Building a Minibinder against a Plant SNF2 N-Terminal Domain

The target is an SNF2 N-terminal domain-containing protein from Viridiplantae, the green plants; the sequence shown may be only one domain of it.

Target sequence: MGLGKTLQTISLVGYLHEFRGIKGPHMVVAPKSTLKNWMNDIQHFCPILRAVKFLGNPEERKYIREELLVVGKFDVCVTSFEMAIK

The binder is a minibinder of 93 residues, and its starting sequence is the first working design.

Starting binder sequence: MEENLYIEKLKNEEDRKYIKNLLKLFKKKGISSVAFNFPGSNVIIILVLEEDLEKAVKVVGLLSSNLSIVVIPVKKKDLKEVVKIIKEVIEKQ

Predicted structure:
């Protein structure tokens, strides 16, 4: 888990969200192997950010897109480079 | 927003080349952007205009990397302020 530096970024995003009116939705595009760590770090260090992981087969992605990635329902989406084009 | 790049201390040439190529592609696609990183970090922060978010994310998906790319949409009126905030936060690290 070479992601010890994500805290600085999560803190910045949380600050922008809570104190500067920069509400996102923010997008994290990262190697697939790191996505769970991103989700865990956001939930642990800045739980007020509503994070959605966008990863899955076509049916799972359709569900996430239609039900979870709705403007006003999430603050951060975490996805891989391959999924970002979908 | 030409040459809006505040990237420091990326250790390897491949990562530096990746970011330059990504920002060049953003410019080709008409996406105004500003990019930053925390020193010693493998996370790149990229500001885009809110209207460009979906296009920017798809462009990022076209160039895979070992880096993590965080795309933050901002309104045009807020861009200068957010750039200043991020620079100050990074410089205090």
């Amino acid at each position: 888990m070479g992601l010890g530096k994500t805290l600085q970024t999560i803190s910045l995003v949380g600050y922008l969200h809570e104190f500067r009116g920069i509400k996102g939705p923010h997008m994290v595009v990262a190697p697939k192997s790191t996505l769970k760590n991103w989700m865990n770090d956001i939930q642990h260090f800045c739980p007020i950010l509503r994070a959605v992981k966008f990863l899955g087969n076509p049916e799972e992605r359709k569900y996430i897109r239609e039900e979870l990635l709705v403007v006003g329902k999430f603050d951060v989406c975490v996805t891989s480079f391959e999924m970002a084009i979908k | 927003m030409e040459e809006n790049l505040y990237i420091e201390k990326l250790k390897n040439e491949e990562d530096r080349k990746y970011i330059k190529n990504l920002l060049k592609l953003f410019k080709k696609k008409g996406i105004s952007s500003v990019a930053f990183n925390f020193p010693g970090s493998n996370v790149i922060i990229i500001l885009v205009l809110e209207e460009d978010l979906e296009k920017a994310v798809k462009v990022v998906g076209l160039l895979s990397s070992n880096l993590s790319i965080v795309v933050i949409p901002v309104k045009k009126k807020d861009l200068k302020e957010v750039v200043k905030i991020i620079k100050e936060v990074i410089e205090k690290q």

Every structure and every binding outcome described here is computed, and none has been measured in a laboratory.

The first candidate carries two mutations, F38M and I72V, and together they likely leave complex formation unaffected. Phe38 sits in a binder loop, against Gln8 and Leu12 of the target, and Met38 touches the same two residues. Ile72, on the binder's third strand, lies against the target's His26, and so does the smaller Val72. Both mutations exchange one nonpolar side chain for another, which may be why little changes, even though the binder's Val70 loses its contacts with Thr9 and Trp38 of the target. The working design stays as it was.

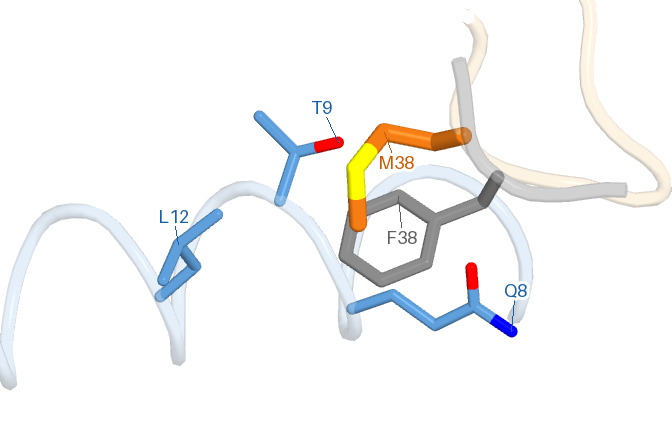
Close-up of F38M, with the old side chain in gray, the new one in orange and the target's Gln8, Thr9 and Leu12 in blue. Each close-up shows one of several predicted models, with close polar atoms joined by dashes; the discussion ignores those that don't recur across predictions.

V43A and L63K, compared with the working design, are predicted to preserve affinity for the target. Val43, on the binder's second strand, touches the target's Thr9 and Trp38; the shorter Ala43 keeps Trp38 but no longer reaches Thr9. Leu63 lies in a loop at the edge of the interface, where it only grazes the target's Phe81, and Lys63 does the same. A side chain with so little contact probably has little to lose, even when an oily residue becomes a charged one. Neither mutation is carried forward.

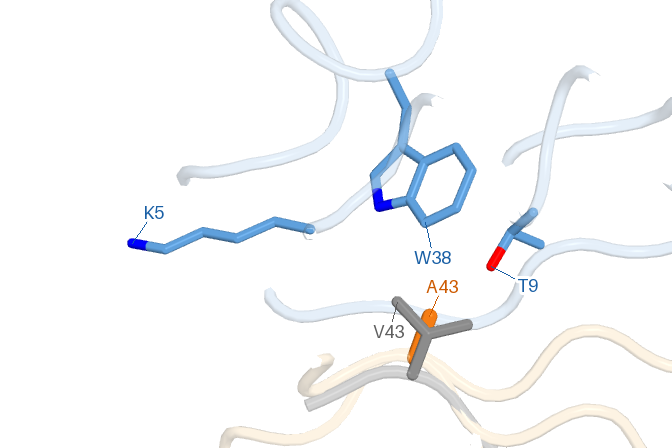
Close-up of V43A beside the target's Lys5, Thr9 and Trp38.

Two changes are made to the binder: V43T and V71F. The computed outcome for binding is no change. Thr43 keeps both of the contacts that Val43 makes, with Thr9 and Trp38 of the target. Val71, on the third strand, pairs with the target's Met27 through a backbone-to-backbone hydrogen bond. Phe71 preserves that pairing and adds side-chain contact with Met27 and Val29. The large aromatic ring covers more nonpolar surface, yet the prediction shows no net gain, and the contacts don't explain why. The working design is unchanged.

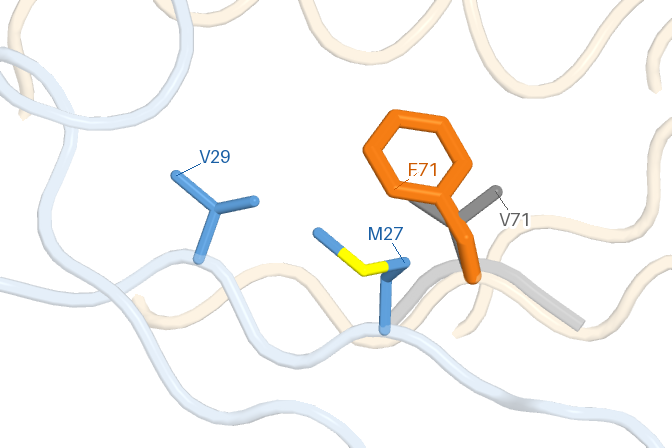
Close-up of V71F beside the target's Met27 and Val29.

If V60I and E91K are tested, they should come out level with the working design. Val60, on the binder's second helix, rests against Val29 and Phe81 of the target, and Ile60 holds the same two contacts. Glu91, near the end of the third helix, has no lasting contact with the target, and neither does Lys91. The likely reason for the level result is that one mutation keeps a nonpolar side chain of similar size, while the other falls outside the contact surface. The working design stands.

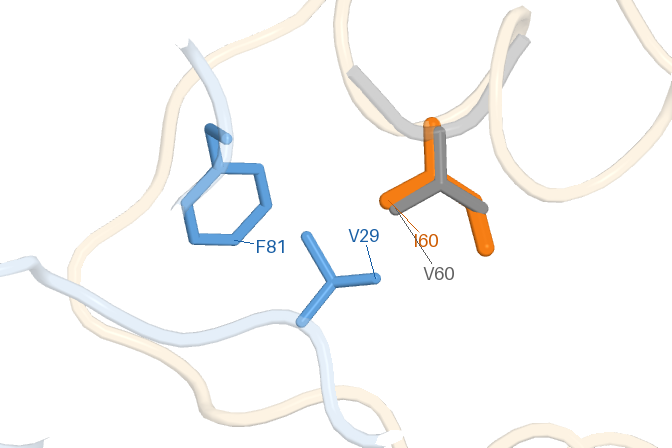
Close-up of V60I beside the target's Val29 and Phe81.

On the matter of V43I and I86K, predicted binding suffers. Ile43 actually gains neighbors: it keeps Thr9 and Trp38 of the target and adds Lys5 and Thr6. Ile86, on the third helix, starts out against the target's Leu12, but Lys86 makes no steady contact at all. Nearby on the same helix, the binder's Val82 loses Leu16 and Ile22 of the target, and the binder's Ile85 loses Leu16. A charged side chain suits a nonpolar neighbor such as Leu12 poorly, which may account for the decline, although the two mutations were not tried separately. Both are set aside.

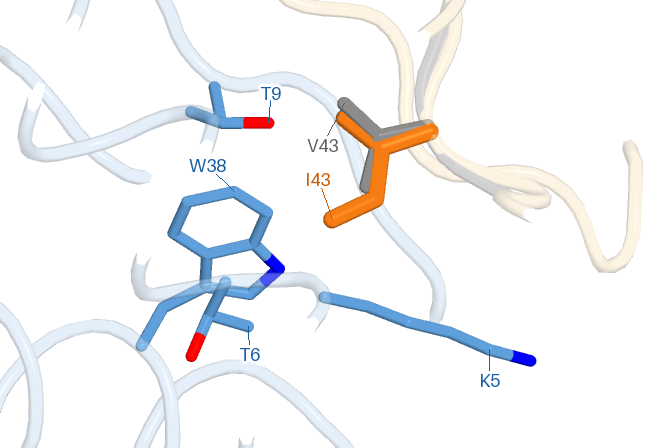
Close-up of V43I beside the target's Lys5, Thr6, Thr9 and Trp38.

With S65F and I72Y, the binder is expected to bind less tightly. Ser65, in a loop, touches the target's Phe81, and Phe65 touches it too. Ile72 contacts only His26 of the target, whereas Tyr72 spreads over Val13, Leu16, Ile22 and His26. These additions come at a cost elsewhere, since the binder's Ser64 leaves Phe81 and its Val70 leaves Thr9 and Trp38. One possible reading is that two bulky aromatic residues crowd their neighbors, but which of them matters more is unknown. The working design remains in place.

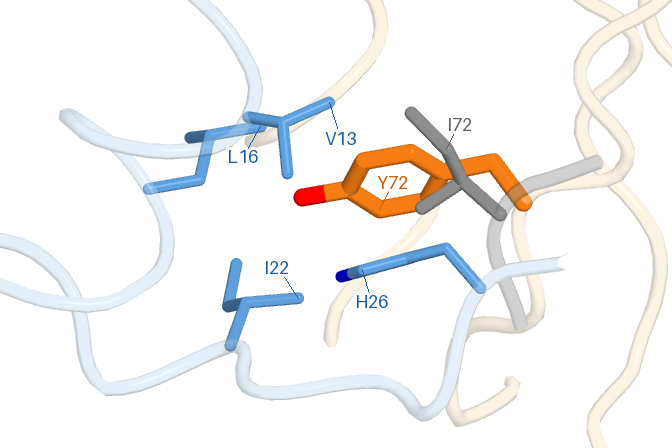
Close-up of I72Y beside the target's Val13, Leu16, Ile22 and His26.

N42R and I85Q likely leave complex formation unaffected. Asn42, in a loop, only grazes the target's Leu3, and Arg42 has no steady contact. Ile85, on the third helix, lies against Tyr15, Leu16 and Arg20 of the target. Gln85 gives up Leu16 but forms hydrogen bonds with Tyr15 and Arg20. The binder's Glu81, meanwhile, loses its salt bridge with that same Arg20. The new polar contacts may roughly offset what is lost. The working design does not change.

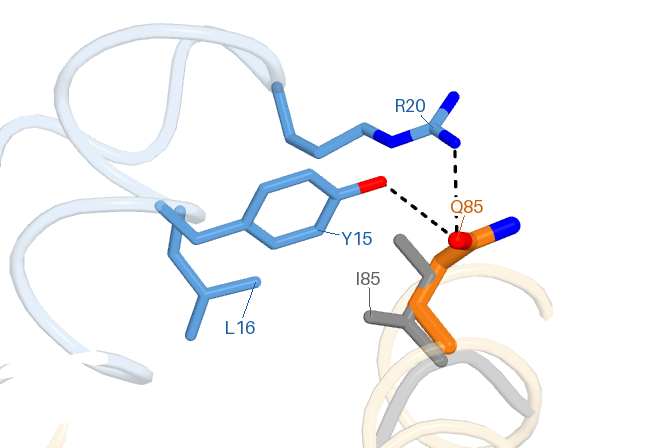
Close-up of I85Q beside the target's Tyr15, Leu16 and Arg20.

I69E and P73M, compared with the working design, are predicted to reduce affinity for the target, and by a large margin. Ile69, on the third strand, pairs backbone to backbone with the target's Val29 and places its side chain against Phe81. Glu69 loses that pairing and keeps only slight contact with the surrounding residues. Pro73, at the end of the same strand, touches Gly24, Pro25 and His26 of the target; Met73 instead forms backbone hydrogen bonds with His26 and Met27. The whole binder shifts on the target, and its Val43 moves away from Thr9 and Trp38. A negative charge placed beside the ring of Phe81 is a plausible cause, though P73M may contribute. Neither mutation is kept.

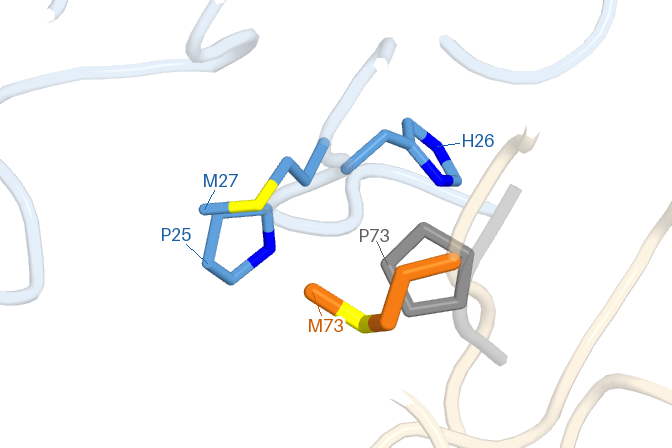
Close-up of P73M, with the old binder laid onto the new pose, beside the target's Pro25, His26 and Met27.

Two changes are made to the binder: F38Y and I85A. The outcome for binding, as modelled, is no change. Tyr38 stays against the target's Gln8 and its side chain hydrogen-bonds to the backbone there, but it gives up Leu12. Ala85 is far smaller than Ile85 and only grazes Arg20, leaving Tyr15 and Leu16. Elsewhere the binder's Ile86 picks up Leu16 and its Val89 picks up Leu12, so neighboring nonpolar residues may make up for the shortened side chain. The working design carries on unaltered.

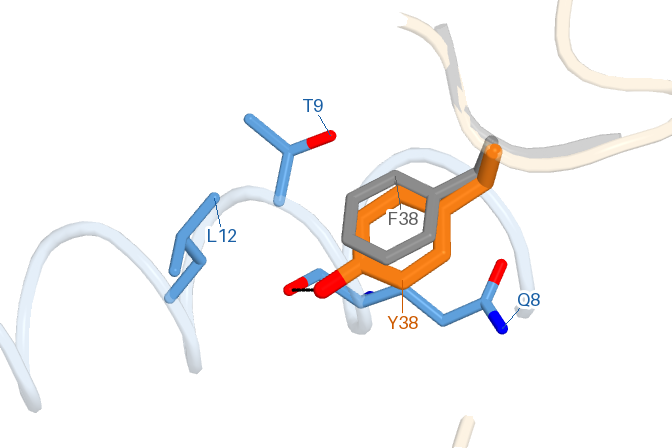
Close-up of F38Y beside the target's Gln8, Thr9 and Leu12.

If I69V and V71F are tested, they should come out level with the working design. Val69 keeps everything recorded for Ile69: the backbone pairing with the target's Val29 and the contact with Phe81. Phe71 again holds its backbone pairing with Met27 and rests against both Met27 and Val29. Val69 is slightly smaller but just as nonpolar, which probably explains why it is tolerated. As before, the wider reach of Phe71 brings no predicted gain. Neither mutation is adopted.

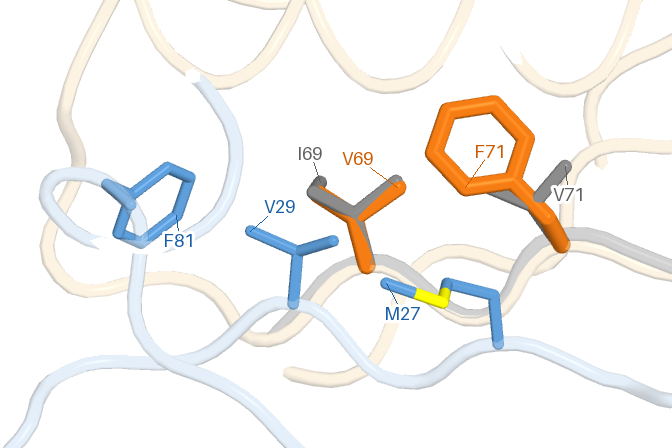
Close-up of I69V and V71F beside the target's Met27, Val29 and Phe81.

On the matter of V57L and S68A, binding suffers in the prediction. Val57, on the second helix, touches Met27 and Ala84 of the target, while Leu57 touches only Met27. Ser68, on the third strand, both hydrogen-bonds to Trp38 and rests against it. Ala68 keeps the contact but cannot form the side-chain hydrogen bond, because it has no hydroxyl group. That loss may explain part of the decline, but V57L was changed at the same time and could be responsible as well. The working design is retained.

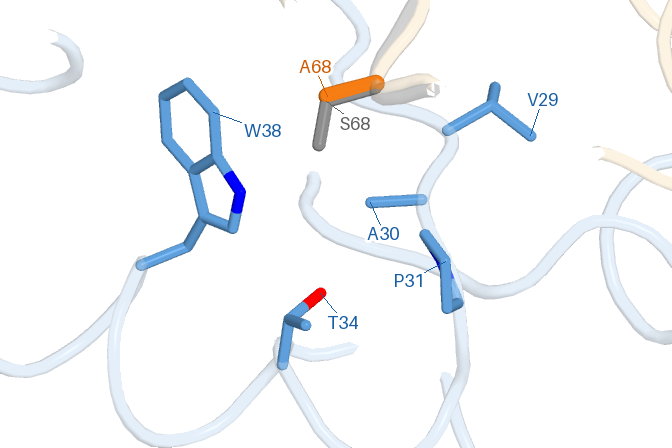
Close-up of S68A beside the target's Val29, Ala30, Pro31, Thr34 and Trp38.

With N42R and V89S, the binder is expected to bind just as tightly. Arg42 once more makes no steady contact, in place of an asparagine that only grazed the target's Leu3. Val89, near the end of the third helix, comes only lightly against Leu12 of the target, and Ser89 does the same. Both positions contribute little contact before or after, which is the likely reason that nothing moves. The working design holds.

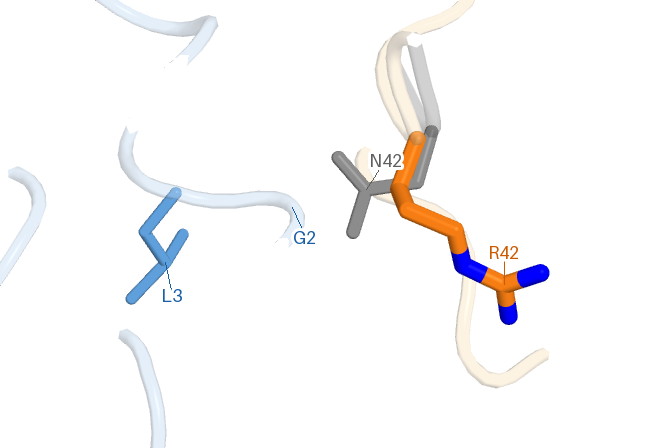
Close-up of N42R beside the target's Gly2 and Leu3.

V60Y and S64Y likely disfavor complex formation. Val60 lies against Val29 and Phe81 of the target, but Tyr60 has no steady contact with the target at all. Ser64, in the loop that follows the second helix, also rests against Phe81, and Tyr64 merely grazes it. The larger, more polar tyrosine at position 60 probably does not fit where valine and isoleucine do, although S64Y may share the blame. Both mutations are dropped.

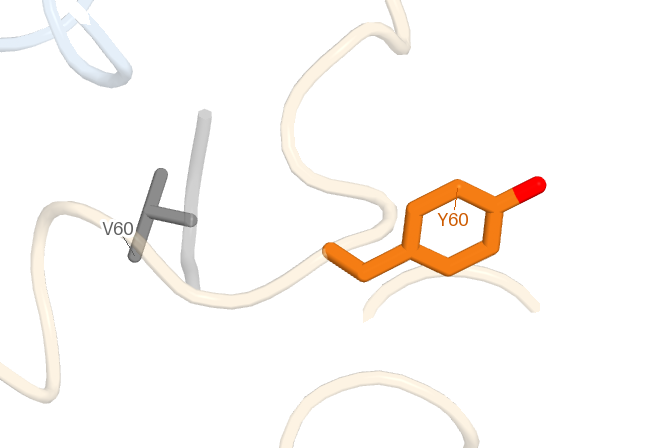
Close-up of V60Y, with the old binder laid onto the new pose; no target residue is close enough to be drawn.

G40W and V71R, compared with the working design, are predicted to reduce affinity for the target. Gly40, in a loop, only grazes the target's Lys5, and the much larger Trp40 does no more. Arg71 keeps the backbone pairing with Met27, rests against that residue, and adds a side-chain hydrogen bond to the backbone of Pro25. Elsewhere, however, the binder's Leu53 loses Met27 and its Val57 loses Ala84. The loss of these nonpolar contacts may outweigh the new hydrogen bond, but the share of each mutation is not known. The working design stays.

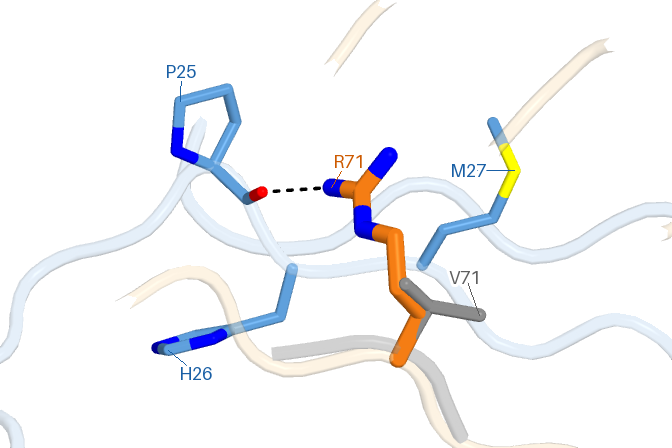
Close-up of V71R beside the target's Pro25, His26 and Met27.

Two changes are made to the binder: E2P and V89Y. The predicted outcome for binding is an improvement. Residue 2, near the start of the chain, has no steady contact with the target as either Glu or Pro. Val89 only grazes Leu12, whereas Tyr89 lies firmly against Leu12 and Tyr15 and hydrogen-bonds to Ser11. The binder's Asp78, Val82 and Ile85 each lose a contact on the same helix. Tyrosine offers both an aromatic ring and a hydroxyl group, which suits this mixed patch and may explain the gain, though E2P has not been tested apart from it. Both mutations are carried forward, and the working design now has Pro2 and Tyr89.

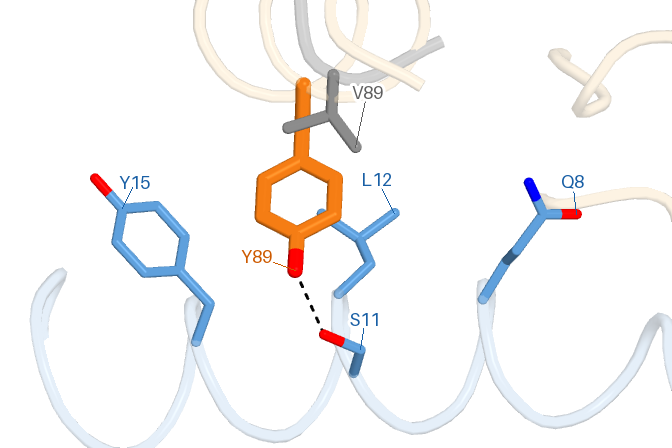
Close-up of V89Y beside the target's Gln8, Ser11, Leu12 and Tyr15.

If P39D and I69L are tested on this new background, they should come out behind the working design. Pro39, in a loop, grazes the target's Lys5, and Asp39 has no steady contact. Leu69 retains both the backbone pairing with Val29 and the contact with Phe81. Around them, the binder's Phe38 exchanges Leu12 for Thr9, its Leu62 loses the target's Ile85, and its Val70 loses Val28. The contacts at the mutated positions do not settle why binding declines, or which mutation is at fault. The working design keeps its Pro39 and Ile69.

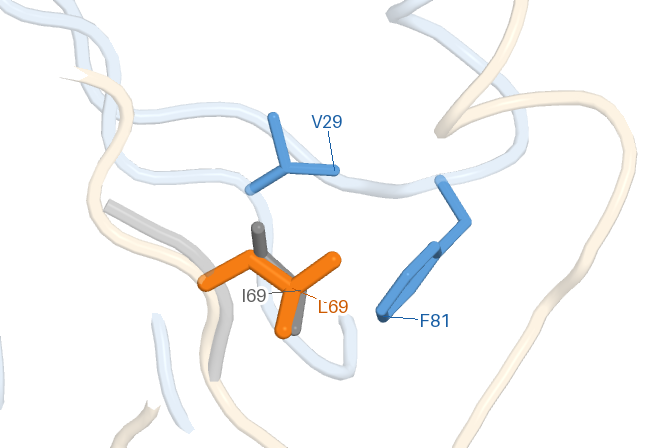
Close-up of I69L beside the target's Val29 and Phe81.

On the matter of V57R and V71F, binding improves in the prediction. Arg57 still touches the target's Met27, and its side chain now hydrogen-bonds to the backbone of Ala84, where valine made only nonpolar contact. Phe71 keeps its backbone pairing with Met27 and rests against Met27 and Val29, as in its earlier appearances. Since V71F came out level twice before, the polar reach of Arg57 may be what tips the balance. That remains an inference, because those tests had other partner mutations and lacked Tyr89. Both mutations are carried forward.

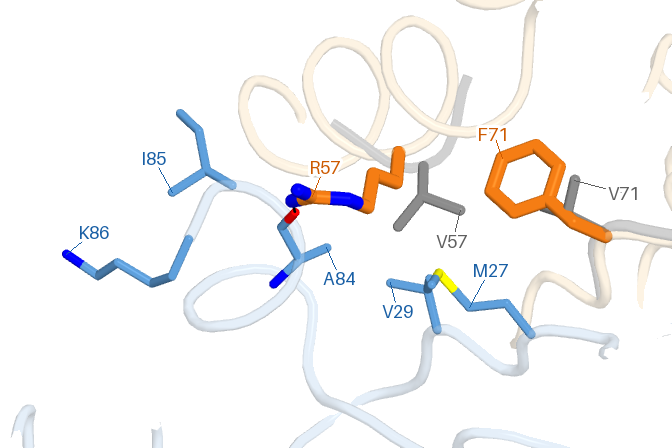
Close-up of V57R and V71F beside the target's Met27, Val29, Ala84, Ile85 and Lys86.

This last working design is the best overall, and it is predicted to bind far better than the starting binder. It differs by four mutations: E2P, V57R, V71F and V89Y.

Final binder sequence: MPENLYIEKLKNEEDRKYIKNLLKLFKKKGISSVAFNFPGSNVIIILVLEEDLEKARKVVGLLSSNLSIVFIPVKKKDLKEVVKIIKEYIEKQ

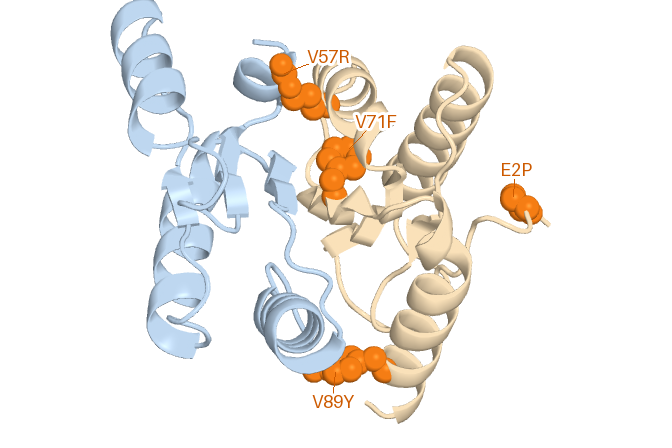
The whole final complex, with the target in pale blue, the binder in pale orange and the side chains that differ from the start shown as orange spheres.

Taken together, the predictions favor a binder that lines its third strand up with the target's Met27 and Val29. Position 69 appears to need a nonpolar side chain there: valine is tolerated, glutamate accompanies the largest decline, and leucine also falls behind, each alongside another mutation. Position 71 accepts valine or phenylalanine, while arginine appears only in a weaker candidate. Serine at 68 is worth keeping for its hydrogen bond to Trp38, though its loss was never tested alone.

On the second helix, position 60 favors a compact nonpolar residue, valine or isoleucine, facing Val29 and Phe81, and tyrosine looks unsuitable. Position 57 seems to welcome arginine, which can reach the backbone of Ala84. On the third helix, tyrosine at 89 suits the patch formed by Ser11, Leu12 and Tyr15, and a nonpolar residue at 86 is the safer choice against Leu12. Position 85 is forgiving, since glutamine and alanine both come out level.

Phenylalanine, methionine and tyrosine all serve at position 38, and alanine or threonine can stand in for valine at 43. Changes at the rim, such as N42R, appear to matter little. What the predictions advise against is charge facing the nonpolar surface around Phe81 or Leu12, and added bulk that disturbs neighboring contacts. A longer list of contacts is not a reliable sign of tighter predicted binding, as I72Y shows in its pairing with S65F.